Side-chain preferences of an antibody Fv modelled against acylphosphatase

The target was a eumetazoan acylphosphatase, a small enzyme that hydrolyses acyl phosphates. The site was a largely helical surface bordered by loops. All structures and binding outcomes were computed rather than measured.

Target sequence: MSLLDKLVRIAVSIIIIDLQYTRLTALEHSLAGWVMNTSHKTVVGQLQGKKASVRLMKKWLKETGSPKSRIDRCKFSNEKTISSLEFSTFTIRK

Starting Fv: VH: EVQLLESGGDLIQPGGSLRLSCAASGVTFESGLMSWVRQAPGKGLEWVSIINSGGQTSYADSVKGRFTISRDNSKNTLYLQMHSLRAEDTAVYYCARYRPSMGMTVWGKGTTVTVSS VL: DIVMTQSPSFLSASVGDRVTITCRASQGIGTVLAWYQQKPGKAPKLLIQAASKLQSGVPSRFSGSGSGTEFTLTISSLQPEDFATYYCQQLRNLRGTFGQGTKVEIK

A model of the two together, with the target as the first chain:
Amino acid sequence: MSLLDKLVRIAVSIIIIDLQYTRLTALEHSLAGWVMNTSHKTVVGQLQGKKASVRLMKKWLKETGSPKSRIDRCKFSNEKTISSLEFSTFTIRK
Amino acid sequence: EVQLLESGGDLIQPGGSLRLSCAASGVTFESGLMSWVRQAPGKGLEWVSIINSGGQTSYADSVKGRFTISRDNSKNTLYLQMHSLRAEDTAVYYCARYRPSMGMTVWGKGTTVTVSS
Amino acid sequence: DIVMTQSPSFLSASVGDRVTITCRASQGIGTVLAWYQQKPGKAPKLLIQAASKLQSGVPSRFSGSGSGTEFTLTISSLQPEDFATYYCQQLRNLRGTFGQGTKVEIK
């Protein structure tokens, strides 16, 4: 079994990030899921895809982010292996 | 450190077919978007096609149905298969690494396709 | 597709001049725009990402601004190596369309 074939799901919470750049980067890595602004000026969302793709997205969120985001408070939780994607694409909710 | 090198450009008659290759070295090819961009003689840049790490593709309307972008991650190589070539496809073809948060950060040197009777 | 329109298409200037190039998008693209420099016979080079962030190694005389539909690239004091063609590119929808280019030449 290849690690590249395993699908994972992970939740994210980010202080201030550009949703459009986040969506574009998720699509670059073939991830499904969603992000949205909260009423507390943070971003929450969910990423689903191959484990390698999720790892690349996590690195981007922590290290590069969108050009004007504060990425020093980026939290990931609820990572688990899933058998199939729950979303067909990556969207901005609201 | 990432380098891209295109090949396969040639002189070909209208209606012909041609396959361009782009060899990547350095940072992982499979981790991002790759794109073809062309430039007709004396003209501006025209986006042609993209492919993401999962193999999803998109094409400019001017080439849709005639061109196919693909990638072979084991060979670290991007391809553009061109069919039904027309005079207006005459251009230098660049491959580029496309980073949506940044732009096209790495470009090859280009390969020239000339479509002429 | 999102149409990108640059103005002017051609600009004649002297060393030391302040140069401003404008790019207009047919619909809002936020700040998801890049600027490129291309010299004859060479591949384009990324100058500015996200409308205003200079790439590493790009001189501080270059600056970018704008959001939504209107964007500018400014060279505060034109140098001999800046005579080139400049392109904007929208990146919002991954289809990555370019403006038609602005050629900056010696007066």

Residues were numbered sequentially along each chain. Each trial edited the running best, and its edits were carried forward only where stated.

In trial 1, heavy-chain Ser53→Thr + light-chain Thr31→Tyr came out behind in the prediction. Ser53 had hydrogen-bonded to the backbone of target Glu28, and the Thr31 backbone to target Tyr21. The variant could not be placed reliably, leaving the cause open.

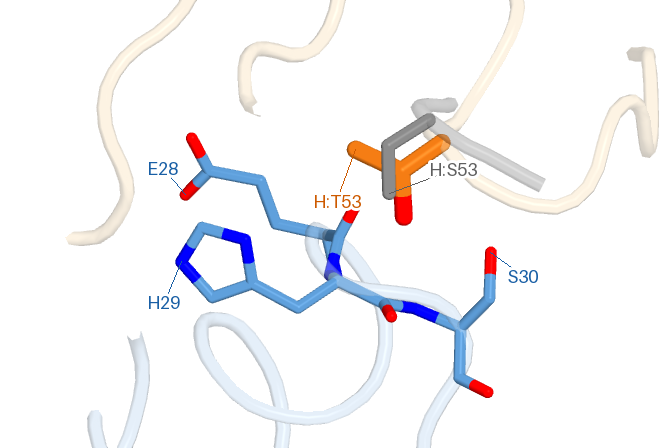
Heavy-chain Ser53→Thr is overlaid on the earlier pose near target Glu28 and Ser30, with the old side chain gray, the new orange and the target blue. Throughout, dashed lines are the polar contacts of just the one model drawn; the discussion ignores those that don't recur across predictions.

Trial 2, light-chain Thr31→Arg + Leu91→Glu + Leu94→Thr, was predicted to be harmful. Leu94 had rested against target Leu24 and Leu27, and Leu91 had grazed Leu24. No dependable complex emerged, but polar replacements plausibly suited this hydrophobic patch poorly.

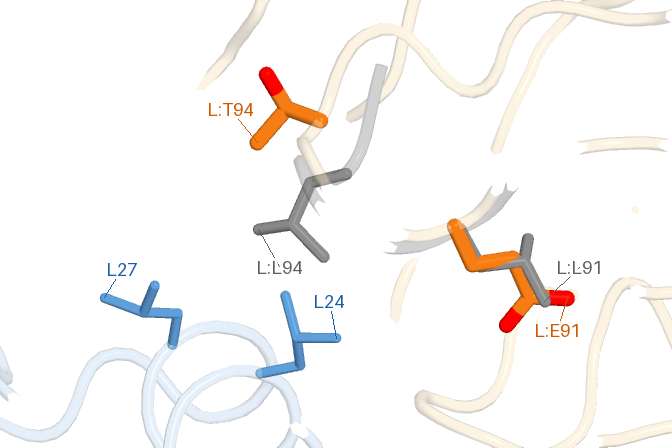
Light-chain Leu94→Thr + Leu91→Glu are overlaid on the earlier pose beside target Leu24 and Leu27.

With heavy-chain Gly54→Leu + Gly103→Tyr in trial 3, the modelled interaction got stronger. In CDR-H3, Tyr103 packed against target Tyr21, where glycine had made no lasting contact. In CDR-H2, Leu54 exchanged a backbone hydrogen bond to target Ser30 for packing. The pose shifted: heavy-chain Ser101 left Tyr21 and hydrogen-bonded to target Glu28, while heavy-chain Ser31 and Asn52 lost bonds to target His29 and Ser30, respectively. Aromatic packing may have helped offset these losses, although neither edit was tested alone. Both were kept.

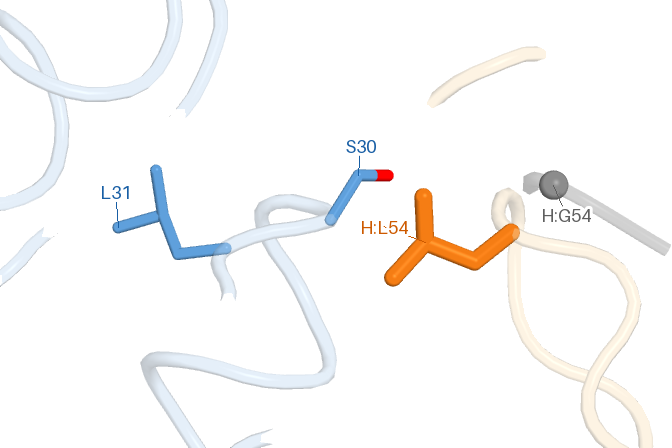
Heavy-chain Gly54→Leu is shown in the new pose near target Ser30 and Leu31.

In trial 4, heavy-chain Leu33→Lys + Gln56→His was predicted to be strongly deleterious. Leu33 had lain against target Glu28, and Gln56 had hydrogen-bonded to target Ser88 and Thr89. Lysine could in principle pair with the glutamate, but no reliable binding arrangement was found.

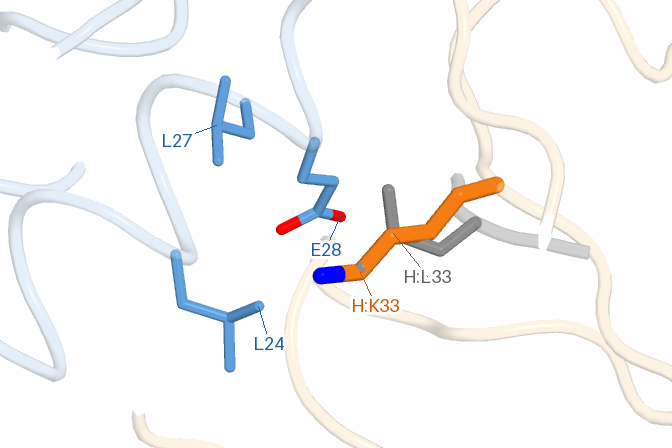
Heavy-chain Leu33→Lys is overlaid on the earlier pose near target Leu24, Leu27 and Glu28.

Trial 5, heavy-chain Ser101→His + light-chain Leu94→Met, came out far behind in the prediction. Ser101 had hydrogen-bonded to target Glu28 and Trp60, whereas Leu94 then made only glancing contacts. The variant's placement was uncertain; a histidine ring may have been too large for the serine's niche.

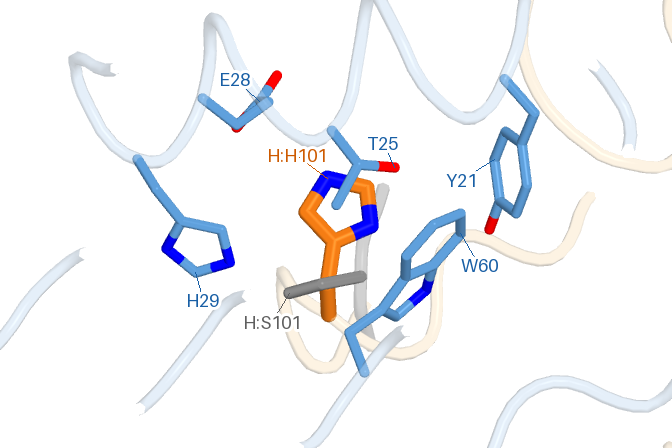
Heavy-chain Ser101→His is shown with target Thr25, Glu28 and Trp60.

In trial 6, heavy-chain Gln56→Leu + Met102→Tyr was predicted to be beneficial. Leu56 gave up the hydrogen bonds to target Ser88 and Thr89 and only brushed Leu27 and Thr89. Tyr102 just reached target Glu28, where methionine had made no steady contact. Heavy-chain Asn52 gained a bond to the backbone of target Leu27, but the edited residues' own contacts did not explain the improvement. Both edits entered the running best.

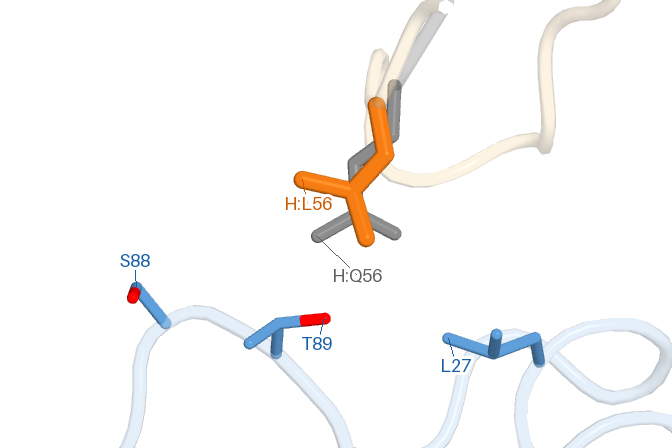
Heavy-chain Gln56→Leu is shown with target Leu27, Ser88 and Thr89.

With light-chain Ile29→His + Leu91→Arg in trial 7, the modelled interaction got much weaker. Position 29 still grazed target Gln20, but Arg91 largely lost the leucine's packing against target Leu24. The pose moved, breaking light-chain contacts with target Asp18, Gln20 and Arg23. As in trial 2, a charge beside Leu24 was probably unfavorable.

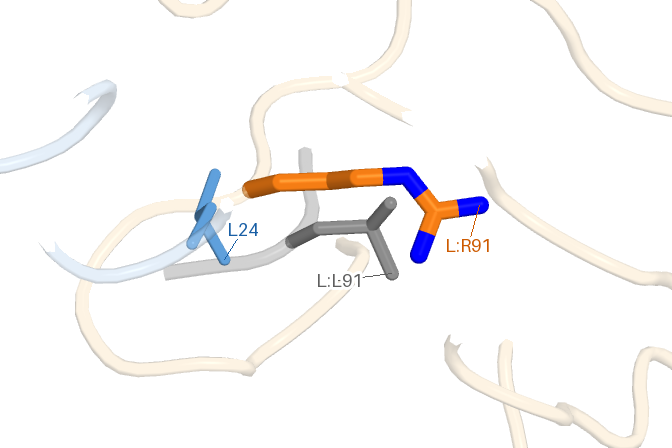
Light-chain Leu91→Arg is shown beside target Leu24.

Trial 8, heavy-chain Ser101→Gly + Tyr102→Arg, was predicted to be very harmful. Glycine lost the serine's hydrogen bonds to target Glu28 and most of its packing against Thr25 and Trp60, while Arg102 found no stable partner. A new bond from light-chain Arg92 to target Gln20 apparently could not compensate.

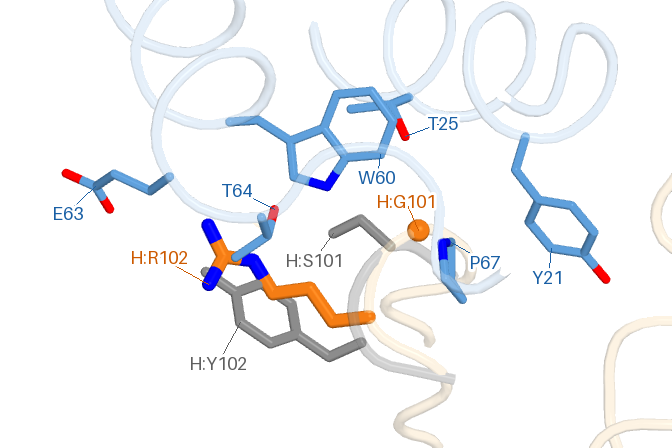
Heavy-chain Ser101→Gly + Tyr102→Arg are shown in the new pose near target Tyr21, Thr25 and Trp60.

In trial 9, heavy-chain Leu33→Ile + Ser53→Tyr + Ser101→Lys fell far behind in the prediction. Leu33 and Ser101 had engaged target Glu28, and Ser53 had bonded to target Ser30. No trustworthy pose resulted, possibly because bulky residues replaced small hydrogen-bonding ones.

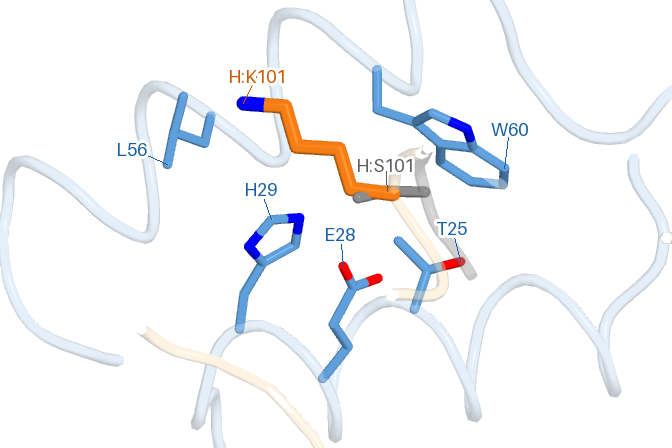
Heavy-chain Ser101→Lys is overlaid on the earlier pose near target Thr25, Glu28 and Trp60.

Trial 10, heavy-chain Phe29→Ile + Leu54→Gly + light-chain Asn93→Gly, came out ahead in the prediction. Restored Gly54 recovered its backbone bond to target Ser30, while heavy-chain Asn52 and Ser53 gained bonds to Ser30 and the target Glu28 backbone, respectively. Position 29 had no steady contact before or after. Gly93 lost the asparagine's bond to target Arg23, and light-chain Arg92 came near that like charge. The richer CDR-H2 network may have outweighed these costs, which would also suggest that Leu54 had not driven the gain in trial 3. All three edits were kept.

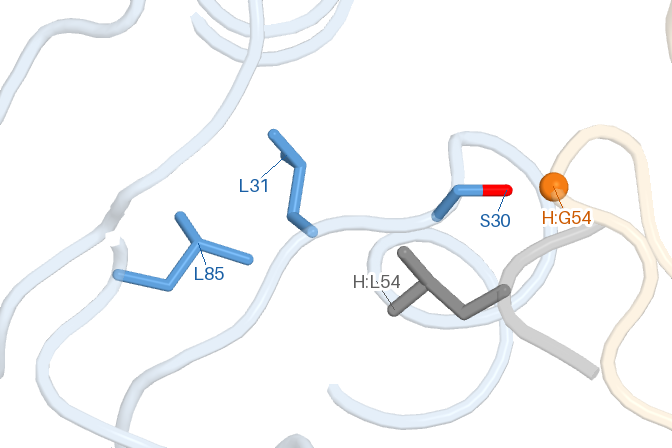
Heavy-chain Leu54→Gly is shown with target Ser30, Leu31 and Leu85.

In trial 11, heavy-chain Gly32→Tyr + Leu56→Tyr + Tyr103→Val was predicted to be strongly deleterious. Gly32 had skimmed target Glu28, Leu56 had lacked a steady partner, and Tyr103 had packed against target Tyr21 and bonded to Trp60. The complex was poorly defined, but valine lacks both the ring and the hydroxyl suited to those contacts.

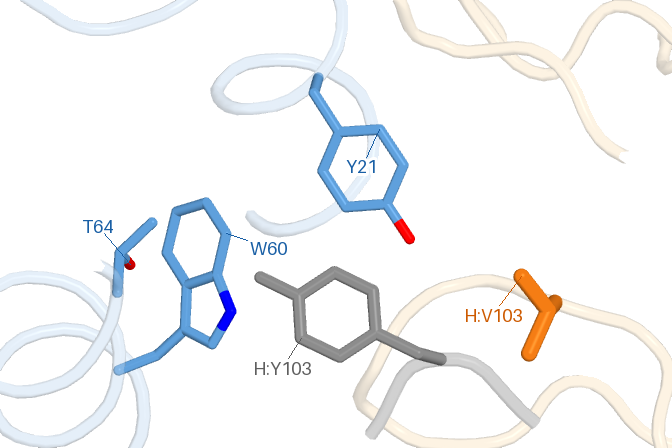
Heavy-chain Tyr103→Val is overlaid on the earlier pose near target Tyr21, Trp60 and Thr64.

With heavy-chain Asn52→Gly + light-chain Val32→Ile in trial 12, the modelled interaction got far weaker. Ile32 retained the valine's packing against target Gln20, Tyr21 and Leu24, whereas Gly52 lost the bonds to target Leu27 and Ser30. That loss was the likelier cause, and new contacts elsewhere with target Gly65 and Pro67 did not make up for it.

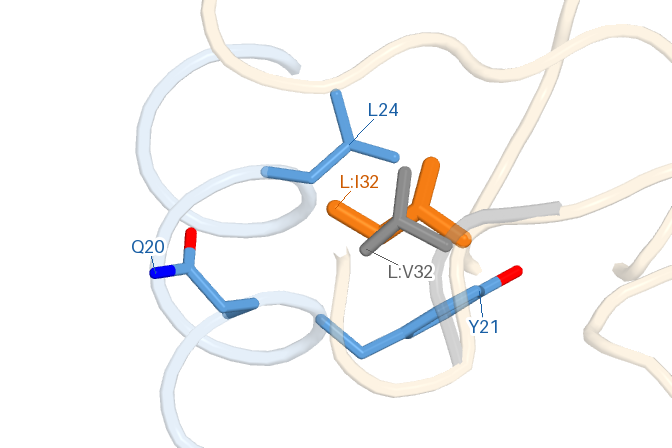
Light-chain Val32→Ile is shown with target Gln20, Tyr21 and Leu24.

Trial 13, heavy-chain Tyr103→Val + light-chain Gln49→Glu + Arg92→Phe, was predicted to be very harmful. Framework Gln49 had scarcely reached target Tyr21, and Arg92 had packed against target Gln20. Removing the charge near target Arg23 might have helped, but Tyr103 was lost as well, and without a reliable pose the effects could not be separated.

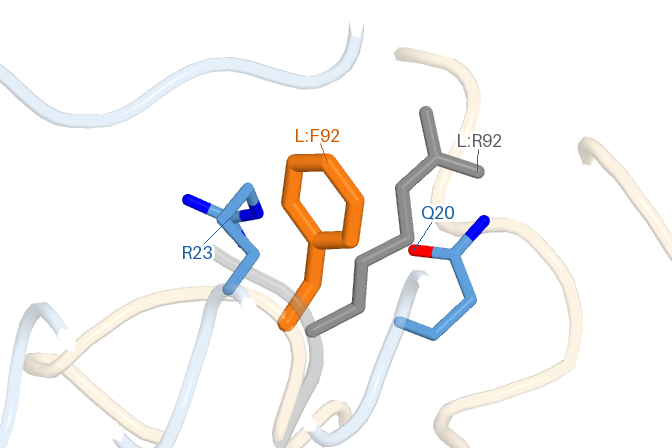
Light-chain Arg92→Phe is shown with target Gln20 and Arg23.

In trial 14, light-chain Gly30→Gln + Leu94→Phe came out far behind in the prediction. Gln30 turned slight contacts with target Asp18 and Gln20 into packing and bonded to the target backbone at Leu19 and Gln20, while Phe94 stayed against target Leu27. However, heavy-chain Asn52 lost its bond to target Ser30 and light-chain Val32 left target Leu24, suggesting that the new contacts displaced more valuable ones.

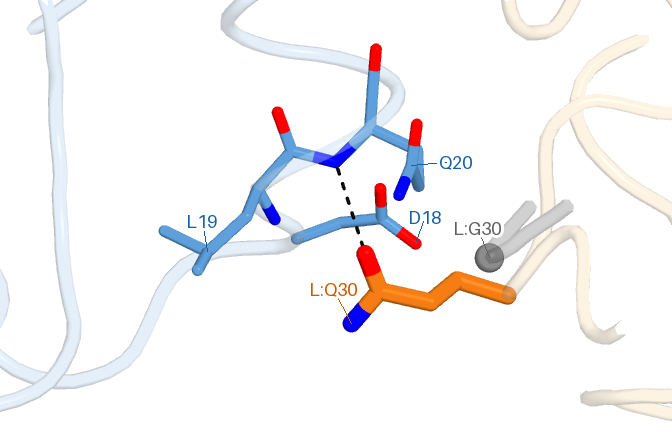
Light-chain Gly30→Gln is shown with target Asp18, Leu19 and Gln20.

Trial 15, heavy-chain Gly32→His + Asn52→Phe + light-chain Thr31→Arg, made the modelled interaction much weaker. Asn52 had bonded to target Leu27 and Ser30, and Thr31 to target Asp18. No credible pose was obtained, but phenylalanine cannot reproduce the amide's bonds, and histidine may have crowded target Glu28.

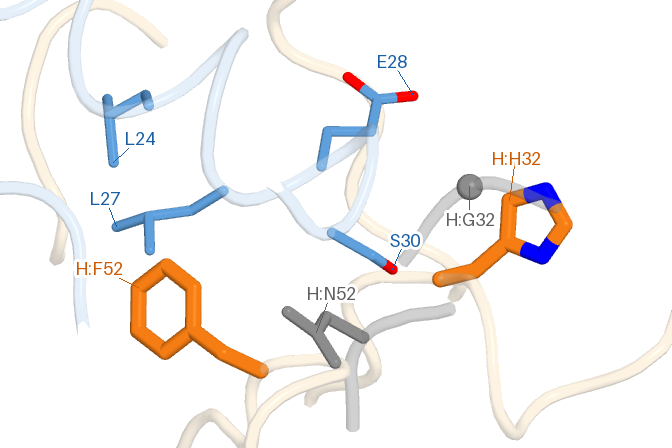
Heavy-chain Asn52→Phe + Gly32→His are shown with target Leu27, Glu28 and Ser30.

In trial 16, light-chain Gly30→Arg + Leu91→Gly was predicted to be highly deleterious. Gly30 had lightly touched target Asp18 and Gln20, and Leu91 had packed against target Leu24. The geometry was unresolved; added bulk at one position and lost packing at the other were both plausible causes.

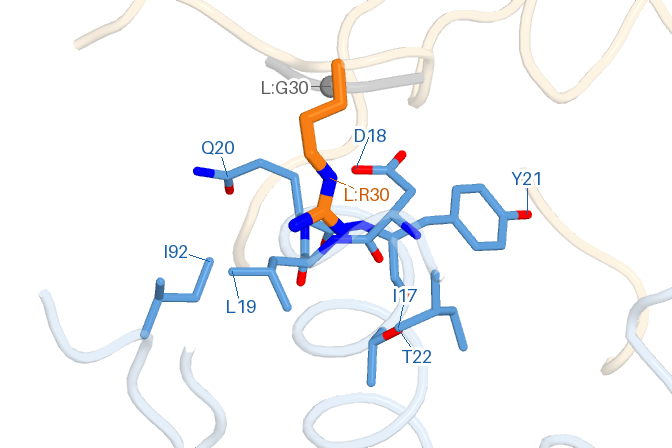
Light-chain Gly30→Arg is overlaid on the earlier pose near target Asp18, Leu19 and Gln20.

Trial 17, heavy-chain Ser101→Thr + light-chain Val32→Lys, fell far behind in the prediction. Ser101 had bonded to target Glu28 and Trp60, and Val32 had nestled among target Gln20, Tyr21 and Leu24. The Fv could not be confidently positioned. Threonine kept a hydroxyl, but its extra methyl group or the long, charged lysine may have fitted poorly.

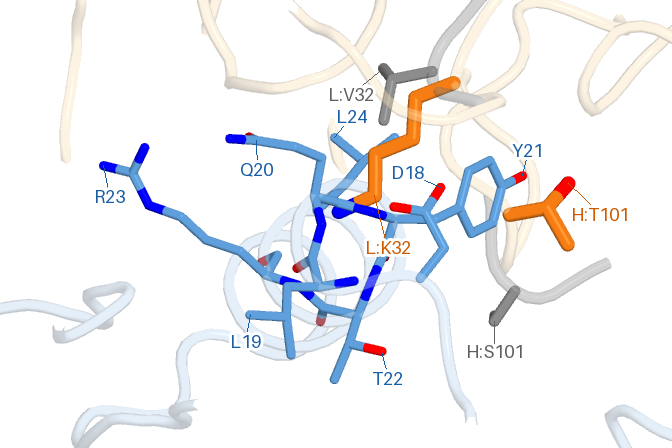
Heavy-chain Ser101→Thr + light-chain Val32→Lys are overlaid on the earlier pose near target Gln20, Tyr21 and Leu24.

With heavy-chain Gly32→Arg + light-chain Gly28→Ser in trial 18, the modelled interaction got far weaker. The glycines had only grazed target Glu28 and Gln20, respectively, and the variant gave no dependable structure. Every large replacement of heavy-chain Gly32 had accompanied a steep decline, suggesting limited room, although none was tested alone.

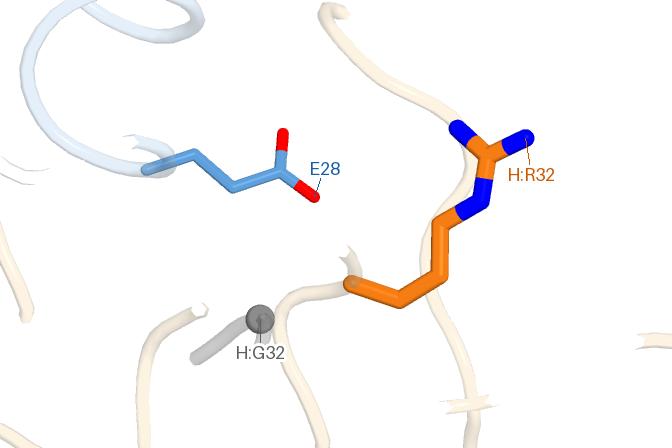
Heavy-chain Gly32→Arg is shown beside target Glu28.

The best design overall came from trial 10 and stood far ahead of the start in the prediction, with a confidently modelled interface. It carried heavy-chain Phe29→Ile + Gln56→Leu + Met102→Tyr + Gly103→Tyr and light-chain Asn93→Gly.

Final Fv: VH: EVQLLESGGDLIQPGGSLRLSCAASGVTIESGLMSWVRQAPGKGLEWVSIINSGGLTSYADSVKGRFTISRDNSKNTLYLQMHSLRAEDTAVYYCARYRPSYYMTVWGKGTTVTVSS VL: DIVMTQSPSFLSASVGDRVTITCRASQGIGTVLAWYQQKPGKAPKLLIQAASKLQSGVPSRFSGSGSGTEFTLTISSLQPEDFATYYCQQLRGLRGTFGQGTKVEIK

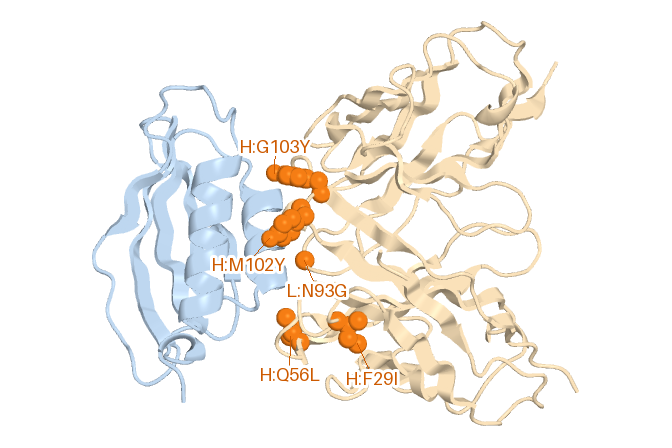
The final complex is shown with the target pale blue, the Fv pale orange and side chains differing from the start as orange spheres.

Although edits were only tested in groups, the predictions favored a recognizable pattern. On the heavy chain, target Glu28 was held by an Arg99 salt bridge, hydrogen bonds from a small Ser101, and packing from Leu33 and Pro100. Compact Asn52, Ser53 and Gly54 bonded to target Ser30 and the nearby backbone, while aromatic Tyr103 bridged target Tyr21 and Trp60. On the light chain, aliphatic Val32, Leu91 and Leu94 covered target Tyr21, Leu24 and Leu27, and polar Thr31 met target Asp18. The predictions disfavored designs that replaced heavy-chain Asn52, Ser101 or Tyr103, enlarged heavy-chain Gly32 or light-chain Gly30 or Thr31, or placed a charge against target Leu24.